Designing a minibinder against ribosomal protein L17

How does a small protein hold on to a surface where oily side chains lie right beside charged ones? That was the problem posed by a mostly helical site on 50S ribosomal protein L17 from Candidatus Niyogibacteria. Leucine, methionine and proline offered nonpolar surface to cover, while the arginines and other polar groups among them needed either partners or access to water.

The target sequence, which may be one domain of the protein, was: MRHRKKGRKFGRVRKTRKAFLKSVLRSFVERGKIETTLARAKTVGSLAEKLVTKAKKGGLSKRREIMFWLTPSQTSKILEISQAFKNRRGGYTRITRTRRREHDKAEMAILEFVK

The starting binder, 82 residues long, was: GKLEEKKEVLKEAVNEVIEILKSGEDYDEKDVEVFEKLLKMIETDDNVKASLNIFIHLVKDVGDERADKIAEEAAKKIKELN

This is the structural model for those sequences.
């Protein structure tokens, strides 16, 4: 049985990863366009698209989920973005590969909201 | 200053909506928690315009005419404080 070990499996790592993702997501929502690693762009892009979808569906439960991730300014921006995309059924973000960063060979990409 | 006055107007309005929610037959504490989260955001963030926009969207989700009027009056008062 290797499903659970004392205190170290995903609890602490999950909280740290969540705080990091929250920070990158906040930066993306604030700026509308960021350059980051390809891996981060994919993860943050997916989260941002889920937030837009929640904003389009509405309801207090969905609003609470959005407010968990974002500041007031960023939450307001997501609500506005969702209205701009009211007639679009997904694909709210775009990832464009740009370059490989020389010193660590990380694949870099631009993540942005479409339109 | 005017910032604190705007925050107090908005917080008062949010609390009034909380009272409406608590008076409902099918009161859901999670709905109240959303508005309580907004109160904390108003207290810790100076972007009252953004918080007001969030409040307006939340109130539309409540679907109560009393809450709608509270939000409209709060928006008017905050605009008058500019």
């Amino acid at each position: 049985m290797r499903h659970r070990k004392k205190g170290r499996k995903f609890g602490r790592v999950r909280k740290t990863r969540k705080a990091f993702l929250k920070s990158v997501l906040r930066s993306f929502v604030e700026r509308g366009k960021i350059e980051t690693t390809l891996a981060r762009a994919k993860t943050v892009g997916s989260l941002a698209e889920k937030l837009v979808t929640k904003a389009k569906k509405g309801g207090l439960s969905k609003r609470r989920e959005i407010m968990f991730w974002l500041t007031p300014s960023q939450t307001s921006k997501i609500l506005e973005i969702s209205q701009a995309f009211k007639n679009r059924r997904g694909g709210y973000t775009r990832i464009t590969r740009t370059r490989r960063r020389e010193h660590d060979k990380a694949e870099m990409a631009i993540l942005e909201f479409v339109k | 200053g005017k910032l604190e006055e705007k925050k107090e107007v908005l917080k008062e309005a949010v609390n009034e909506v909380i009272e409406i929610l608590k008076s409902g037959e099918d009161y859901d504490e999670k709905d109240v928690e959303v508005f309580e989260k907004l109160l904390k955001m108003i207290e810790t963030d100076d972007n009252v315009k953004a918080s007001l926009n969030i409040f307006i969207h939340l109130v539309k989700d409540v679907g109560d005419e009393r809450a709608d009027k509270i939000a409209e009056e709060a928006a008017k008062k905050i605009k008058e404080l500019n």

The binder faced the site with its second and third helices. Each variant was made from the best design so far, which we will call the reference, and was compared with it. All the structures were predicted by computer, and all the outcomes were calculated from their interfaces rather than measured.

1. We began on binder helix 3, with leucine in place of Ala50. Against the target, this variant was predicted to perform far worse than the reference. Alanine had rested its methyl group on target Pro72, and with leucine the binder could not be placed reliably. Perhaps there was too little room beside the proline ring for a larger side chain. Alanine stayed.

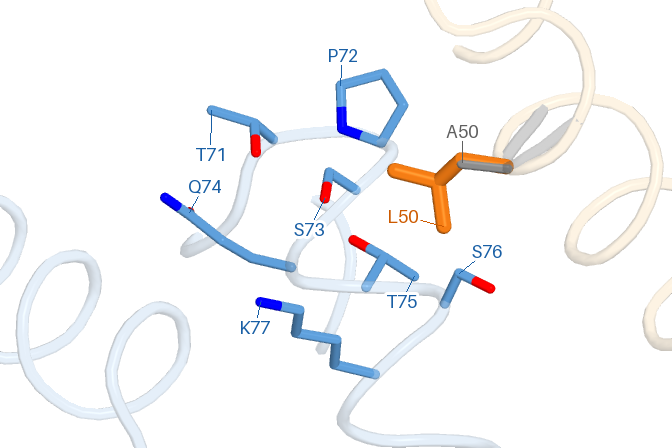
Leucine (orange) in place of binder Ala50 (gray) is laid onto the reference pose, with target residues in blue, including Pro72, Ser73 and Ser76. Here and below, any dashes link polar atoms that lie close in one sampled model; the description keeps to bonds found in a majority of the models.

2. Introducing isoleucine in place of Leu58, also on helix 3, decreased the binder's predicted affinity. Leucine had touched both Leu60 and Arg63 of the target, whereas isoleucine kept only Arg63. The two side chains are isomers, but isoleucine branches nearer the backbone, and that shape probably cost it the contact with the target's leucine. The substitution was dropped.

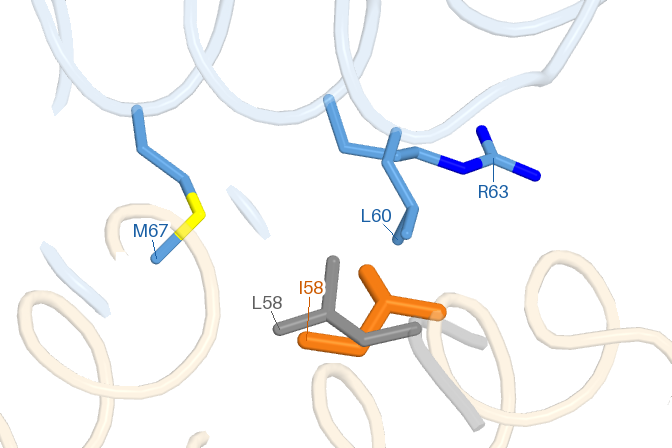
Isoleucine in place of binder Leu58 is shown with target Leu60, Arg63 and Met67.

3. Our model estimated that leucine in place of Ile54, on binder helix 3, greatly diminished binding. Isoleucine had nestled against target Met67, Pro72 and Thr75, and the variant gave no trustworthy bound arrangement to compare with that. Since size and oiliness hardly changed, the position of the branch is the likely explanation. The reference kept isoleucine.

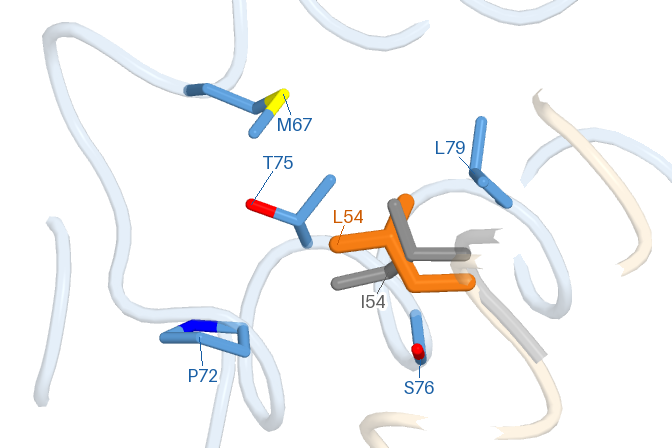
Leucine in place of binder Ile54 appears with target Met67, Pro72, Thr75, Ser76 and Leu79.

4. The form of the binder with alanine in place of Leu58 was predicted to grip the target much less tightly. Where leucine had extended from helix 3 to target Leu60 and Arg63, alanine offered only a methyl group, presumably too short to span the gap. The position of the binder became uncertain, and the variant was set aside.

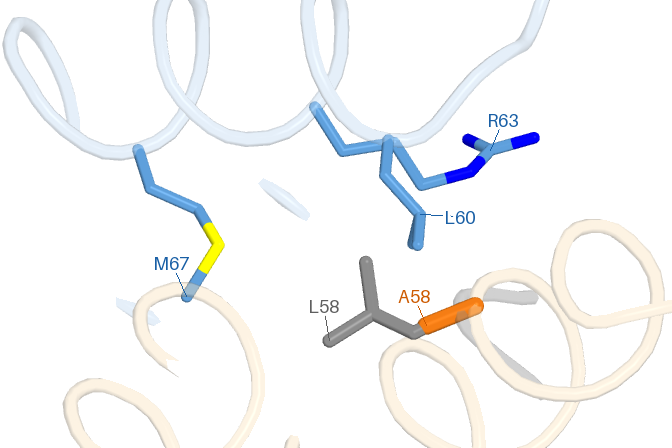
Alanine in place of binder Leu58 is drawn with target Leu60, Arg63 and Met67.

5. The variant with methionine in place of binder Leu58 performed better than the reference in the prediction. Methionine met the same target residues, Leu60 and Arg63, while binder Ile54 lost its contact with target Met67, so the contacts alone did not explain the gain. A flexible, unbranched, nonpolar chain may simply have settled more comfortably into this space. This variant became the reference.

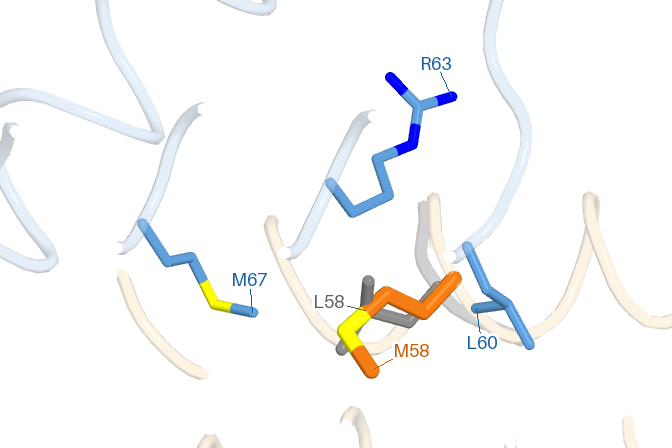
Methionine in place of binder Leu58 is shown with target Leu60, Arg63 and Met67.

6. Putting aspartate in place of Lys30, on helix 2, lowered the binder's computed affinity. The lysine lay near target Arg64, so we might have expected that reversing its charge would turn repulsion into attraction. Yet lysine only grazed that arginine, and aspartate did no more. These contacts left the loss unexplained, and lysine was retained.

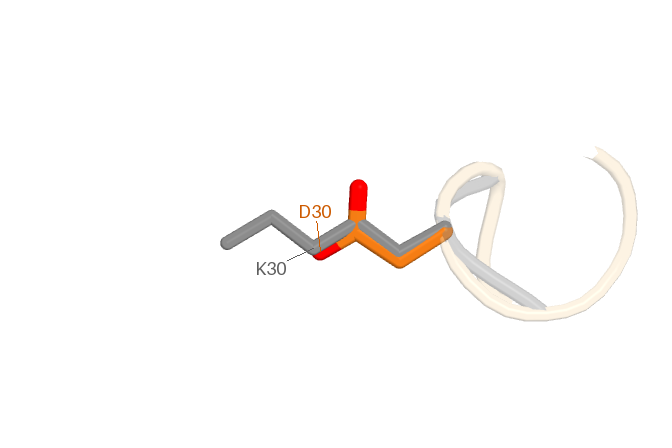
Aspartate in place of binder Lys30 is shown with no target residue near enough to be drawn.

7. By our model's estimate, proline in place of His57, on binder helix 3, sharply weakened binding. In the current reference, histidine lay against target Arg63 and Leu79 and formed a hydrogen bond with target Gln83. Proline kept only the arginine contact, and a new contact between binder Ala50 and target Ser73 did not compensate. Proline also lacks the backbone amide hydrogen that helps hold a helix together, which may have added to the damage. It was not kept.

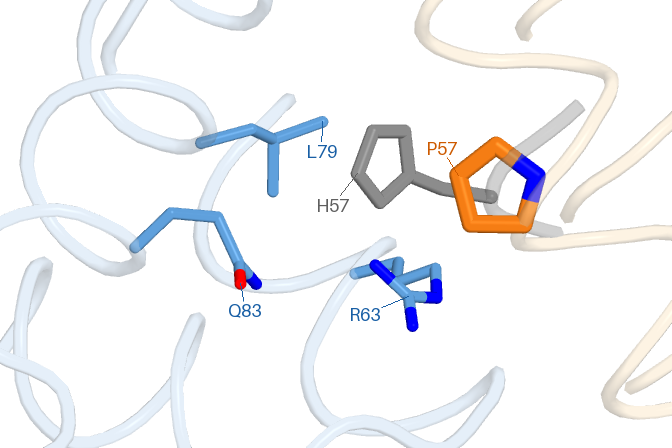
Proline in place of binder His57 appears with target Arg63, Leu79 and Gln83.

8. With serine in place of Met58, the binder was modelled as holding the target far less tightly. Serine made a hydrogen bond to target Arg63 but gave up methionine's packing against that residue and target Leu60. Elsewhere, binder Lys30 gained packing and a backbone hydrogen bond with target Arg64, binder Ile54 reached target Ser76, and binder Ala50 parted from target Pro72. The added interactions apparently could not replace a substantial nonpolar side chain, and methionine stayed.

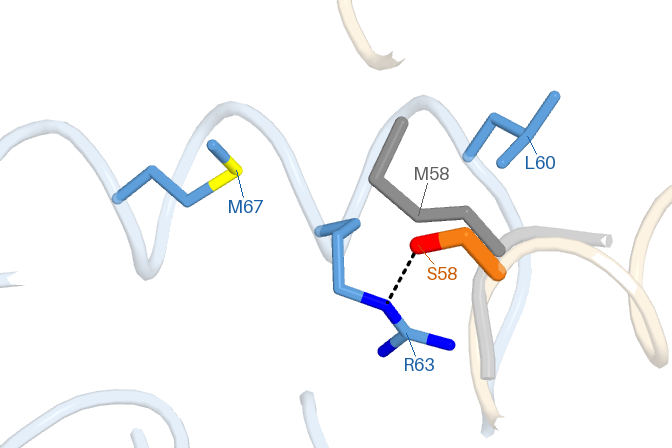
Serine in place of binder Met58 is drawn with target Leu60, Arg63 and Met67.

9. Against the target, the variant with tyrosine in place of Val34, on binder helix 2, was predicted to fare far worse than the reference. The compact valine had fitted against target Leu60 and Arg64. With tyrosine, no dependable complex emerged, possibly because its large ring kept the helix from approaching closely. Valine remained.

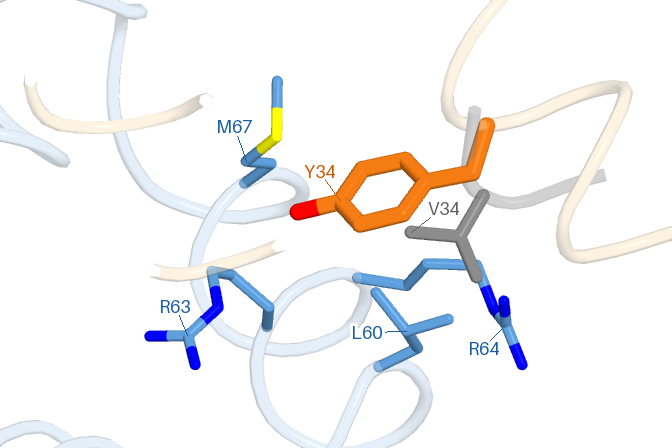
Tyrosine in place of binder Val34 is shown with target Leu60, Arg63, Arg64 and Met67.

10. Introducing threonine in place of Ile54 greatly decreased the binder's predicted affinity. Isoleucine had been touching target Pro72 and Thr75, and without it the model could not settle on how the proteins met. Threonine branches at the same point but is smaller and polar. Taken with the earlier leucine variant, this suggested that the position needed both the shape and the nonpolar bulk of isoleucine, which was kept.

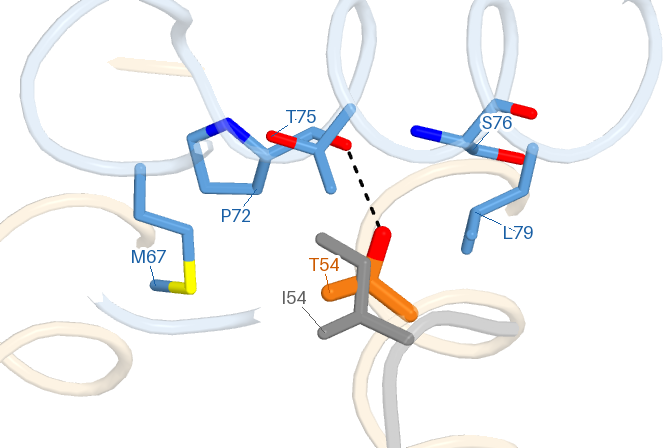
Threonine in place of binder Ile54 appears with target Met67, Pro72, Thr75, Ser76 and Leu79.

11. Our model estimated that tyrosine in place of binder His57 boosted binding. Tyrosine preserved the packing against target Arg63 and Leu79, lay against target Gln83 instead of hydrogen bonding to it, and made a hydrogen bond to target Glu80. One turn away on helix 3, binder Asn53 also gained a hydrogen bond to that glutamate. The longer aromatic side chain seemed to suit this mixed patch, covering nonpolar atoms while carrying a hydroxyl out to the acidic residue. Tyr57 joined Met58 in the reference.

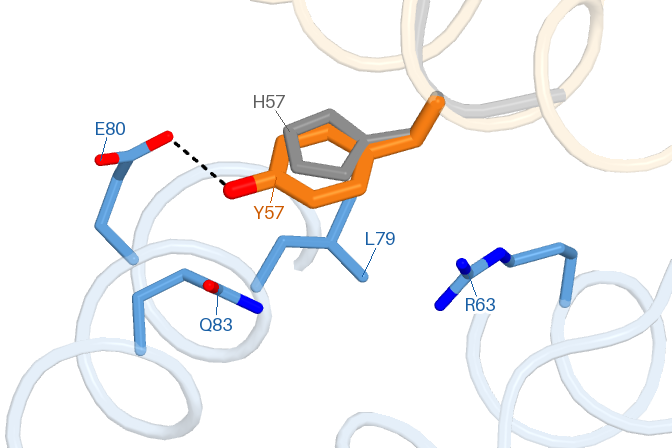
Tyrosine in place of binder His57 is drawn with target Arg63, Leu79, Glu80 and Gln83.

12. The binder carrying serine in place of Asp61, on helix 3, had a much looser predicted grip. Aspartate had formed a salt bridge with target Arg63 and a hydrogen bond to the backbone of target Gly59, while sitting against that glycine and target Leu60. Serine, shorter and uncharged, cannot make a salt bridge, which may be why no convincing placement was found for the variant. Aspartate stayed.

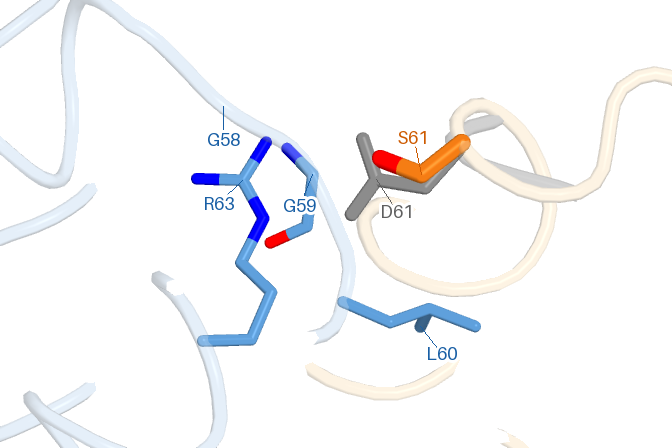
Serine in place of binder Asp61 is laid onto the reference pose beside target Gly58, Gly59, Leu60 and Arg63.

13. The variant with alanine in place of Phe35, on binder helix 2, was computed to perform far worse than the reference. The phenyl ring had leaned on target Leu60, whereas alanine made no consistent contact with the target. Binder Met58 also lost its packing against target Arg63, so the ring may have helped to position its neighbours as well. The reference was unchanged.

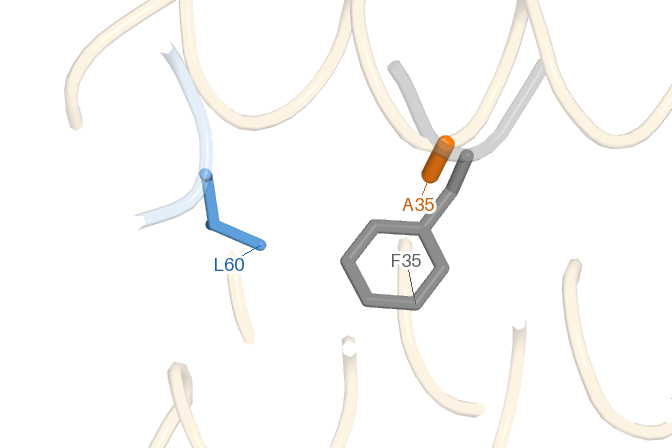
Alanine in place of binder Phe35 is shown with target Leu60.

14. Introducing histidine in place of Phe35 reduced the binder's expected affinity. Like phenylalanine, histidine touched target Leu60, and new contacts appeared between binder Leu38 and target Met67 and between binder Met41 and target Thr71. The contacts therefore did not account for the decline. A smaller, more polar ring was plausibly a poorer partner for leucine, though a better one than alanine's methyl group. Phenylalanine was retained.

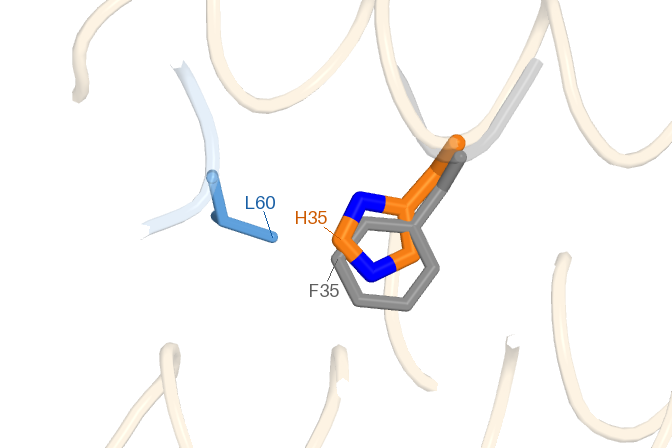
Histidine in place of binder Phe35 appears with target Leu60.

15. According to our model, tryptophan in place of Met41, on binder helix 2, strengthened binding. Methionine had covered target Met67 and Pro72, and the broad indole ring kept both while extending to target Thr71 and Thr75. Binder Ile54 picked up target Ser76, although binder Val34 lost touch with target Leu60, as did binder Ala50 with target Pro72. The wider coverage appeared to outweigh those losses, and tryptophan was carried into the reference.

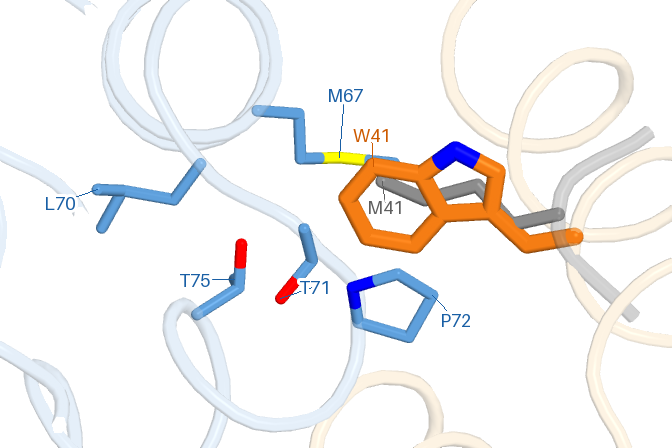
Tryptophan in place of binder Met41 is drawn with target Met67, Leu70, Thr71, Pro72 and Thr75.

16. The form with lysine in place of binder Met58 was predicted to grip the target far less tightly. Methionine had lain against target Leu60 and Arg63, and the lysine variant had no well-defined binding position. Lysine is also long and unbranched, but it would bring a positive charge into a nonpolar contact beside an arginine, probably at a heavy cost. Methionine stayed.

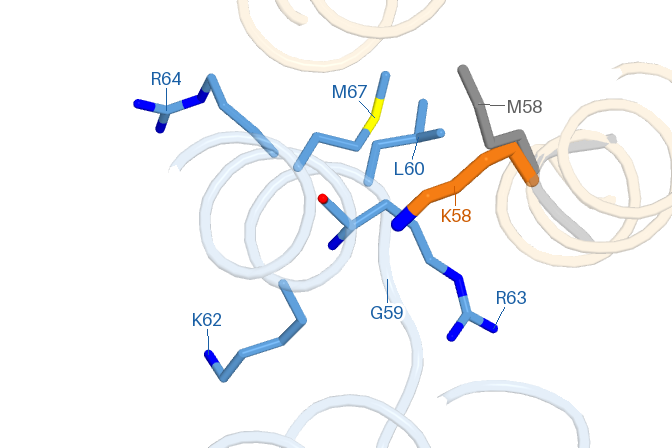
Lysine in place of binder Met58 is laid onto the reference pose, with target residues including Leu60, Lys62, Arg63 and Arg64.

The best design overall was variant 15, which combined tryptophan in place of Met41, tyrosine in place of His57 and methionine in place of Leu58. It was predicted to bind far better than the starting design, and its interface was modelled with confidence.

Its sequence was: GKLEEKKEVLKEAVNEVIEILKSGEDYDEKDVEVFEKLLKWIETDDNVKASLNIFIYMVKDVGDERADKIAEEAAKKIKELN

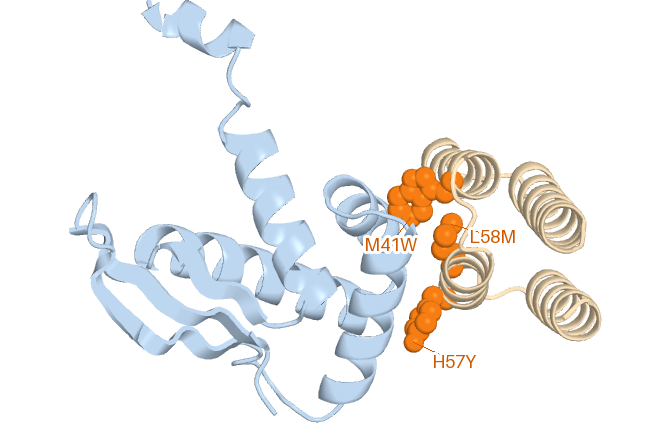
The whole final complex is shown with the target in pale blue, the binder in pale orange, and the substituted binder side chains Trp41, Tyr57 and Met58 as orange spheres.

So what did this target want from a binder? Around target Leu60 and Arg63, the predictions favored nonpolar packing next to a negative charge: phenylalanine at binder position 35, a flexible methionine at 58, and aspartate at 61 to pair with the arginine. Around target Pro72 and Thr75, they favored a broad tryptophan ring at binder position 41, along with isoleucine at 54. Toward target Leu79 and Glu80, they favored tyrosine at binder position 57, where it could both pack and donate a hydrogen bond.

The predictions went against extra bulk at binder positions 34 and 50, a smaller or more polar side chain at 35, proline at 57, and loss of the carboxylate at 61. They also disfavored leucine or threonine at 54, aspartate at 30, and a short, positively charged or beta-branched side chain at 58. Overall, they favored nonpolar side chains closely matched in shape to the target, with polar groups placed where they could reach a partner without giving up that packing.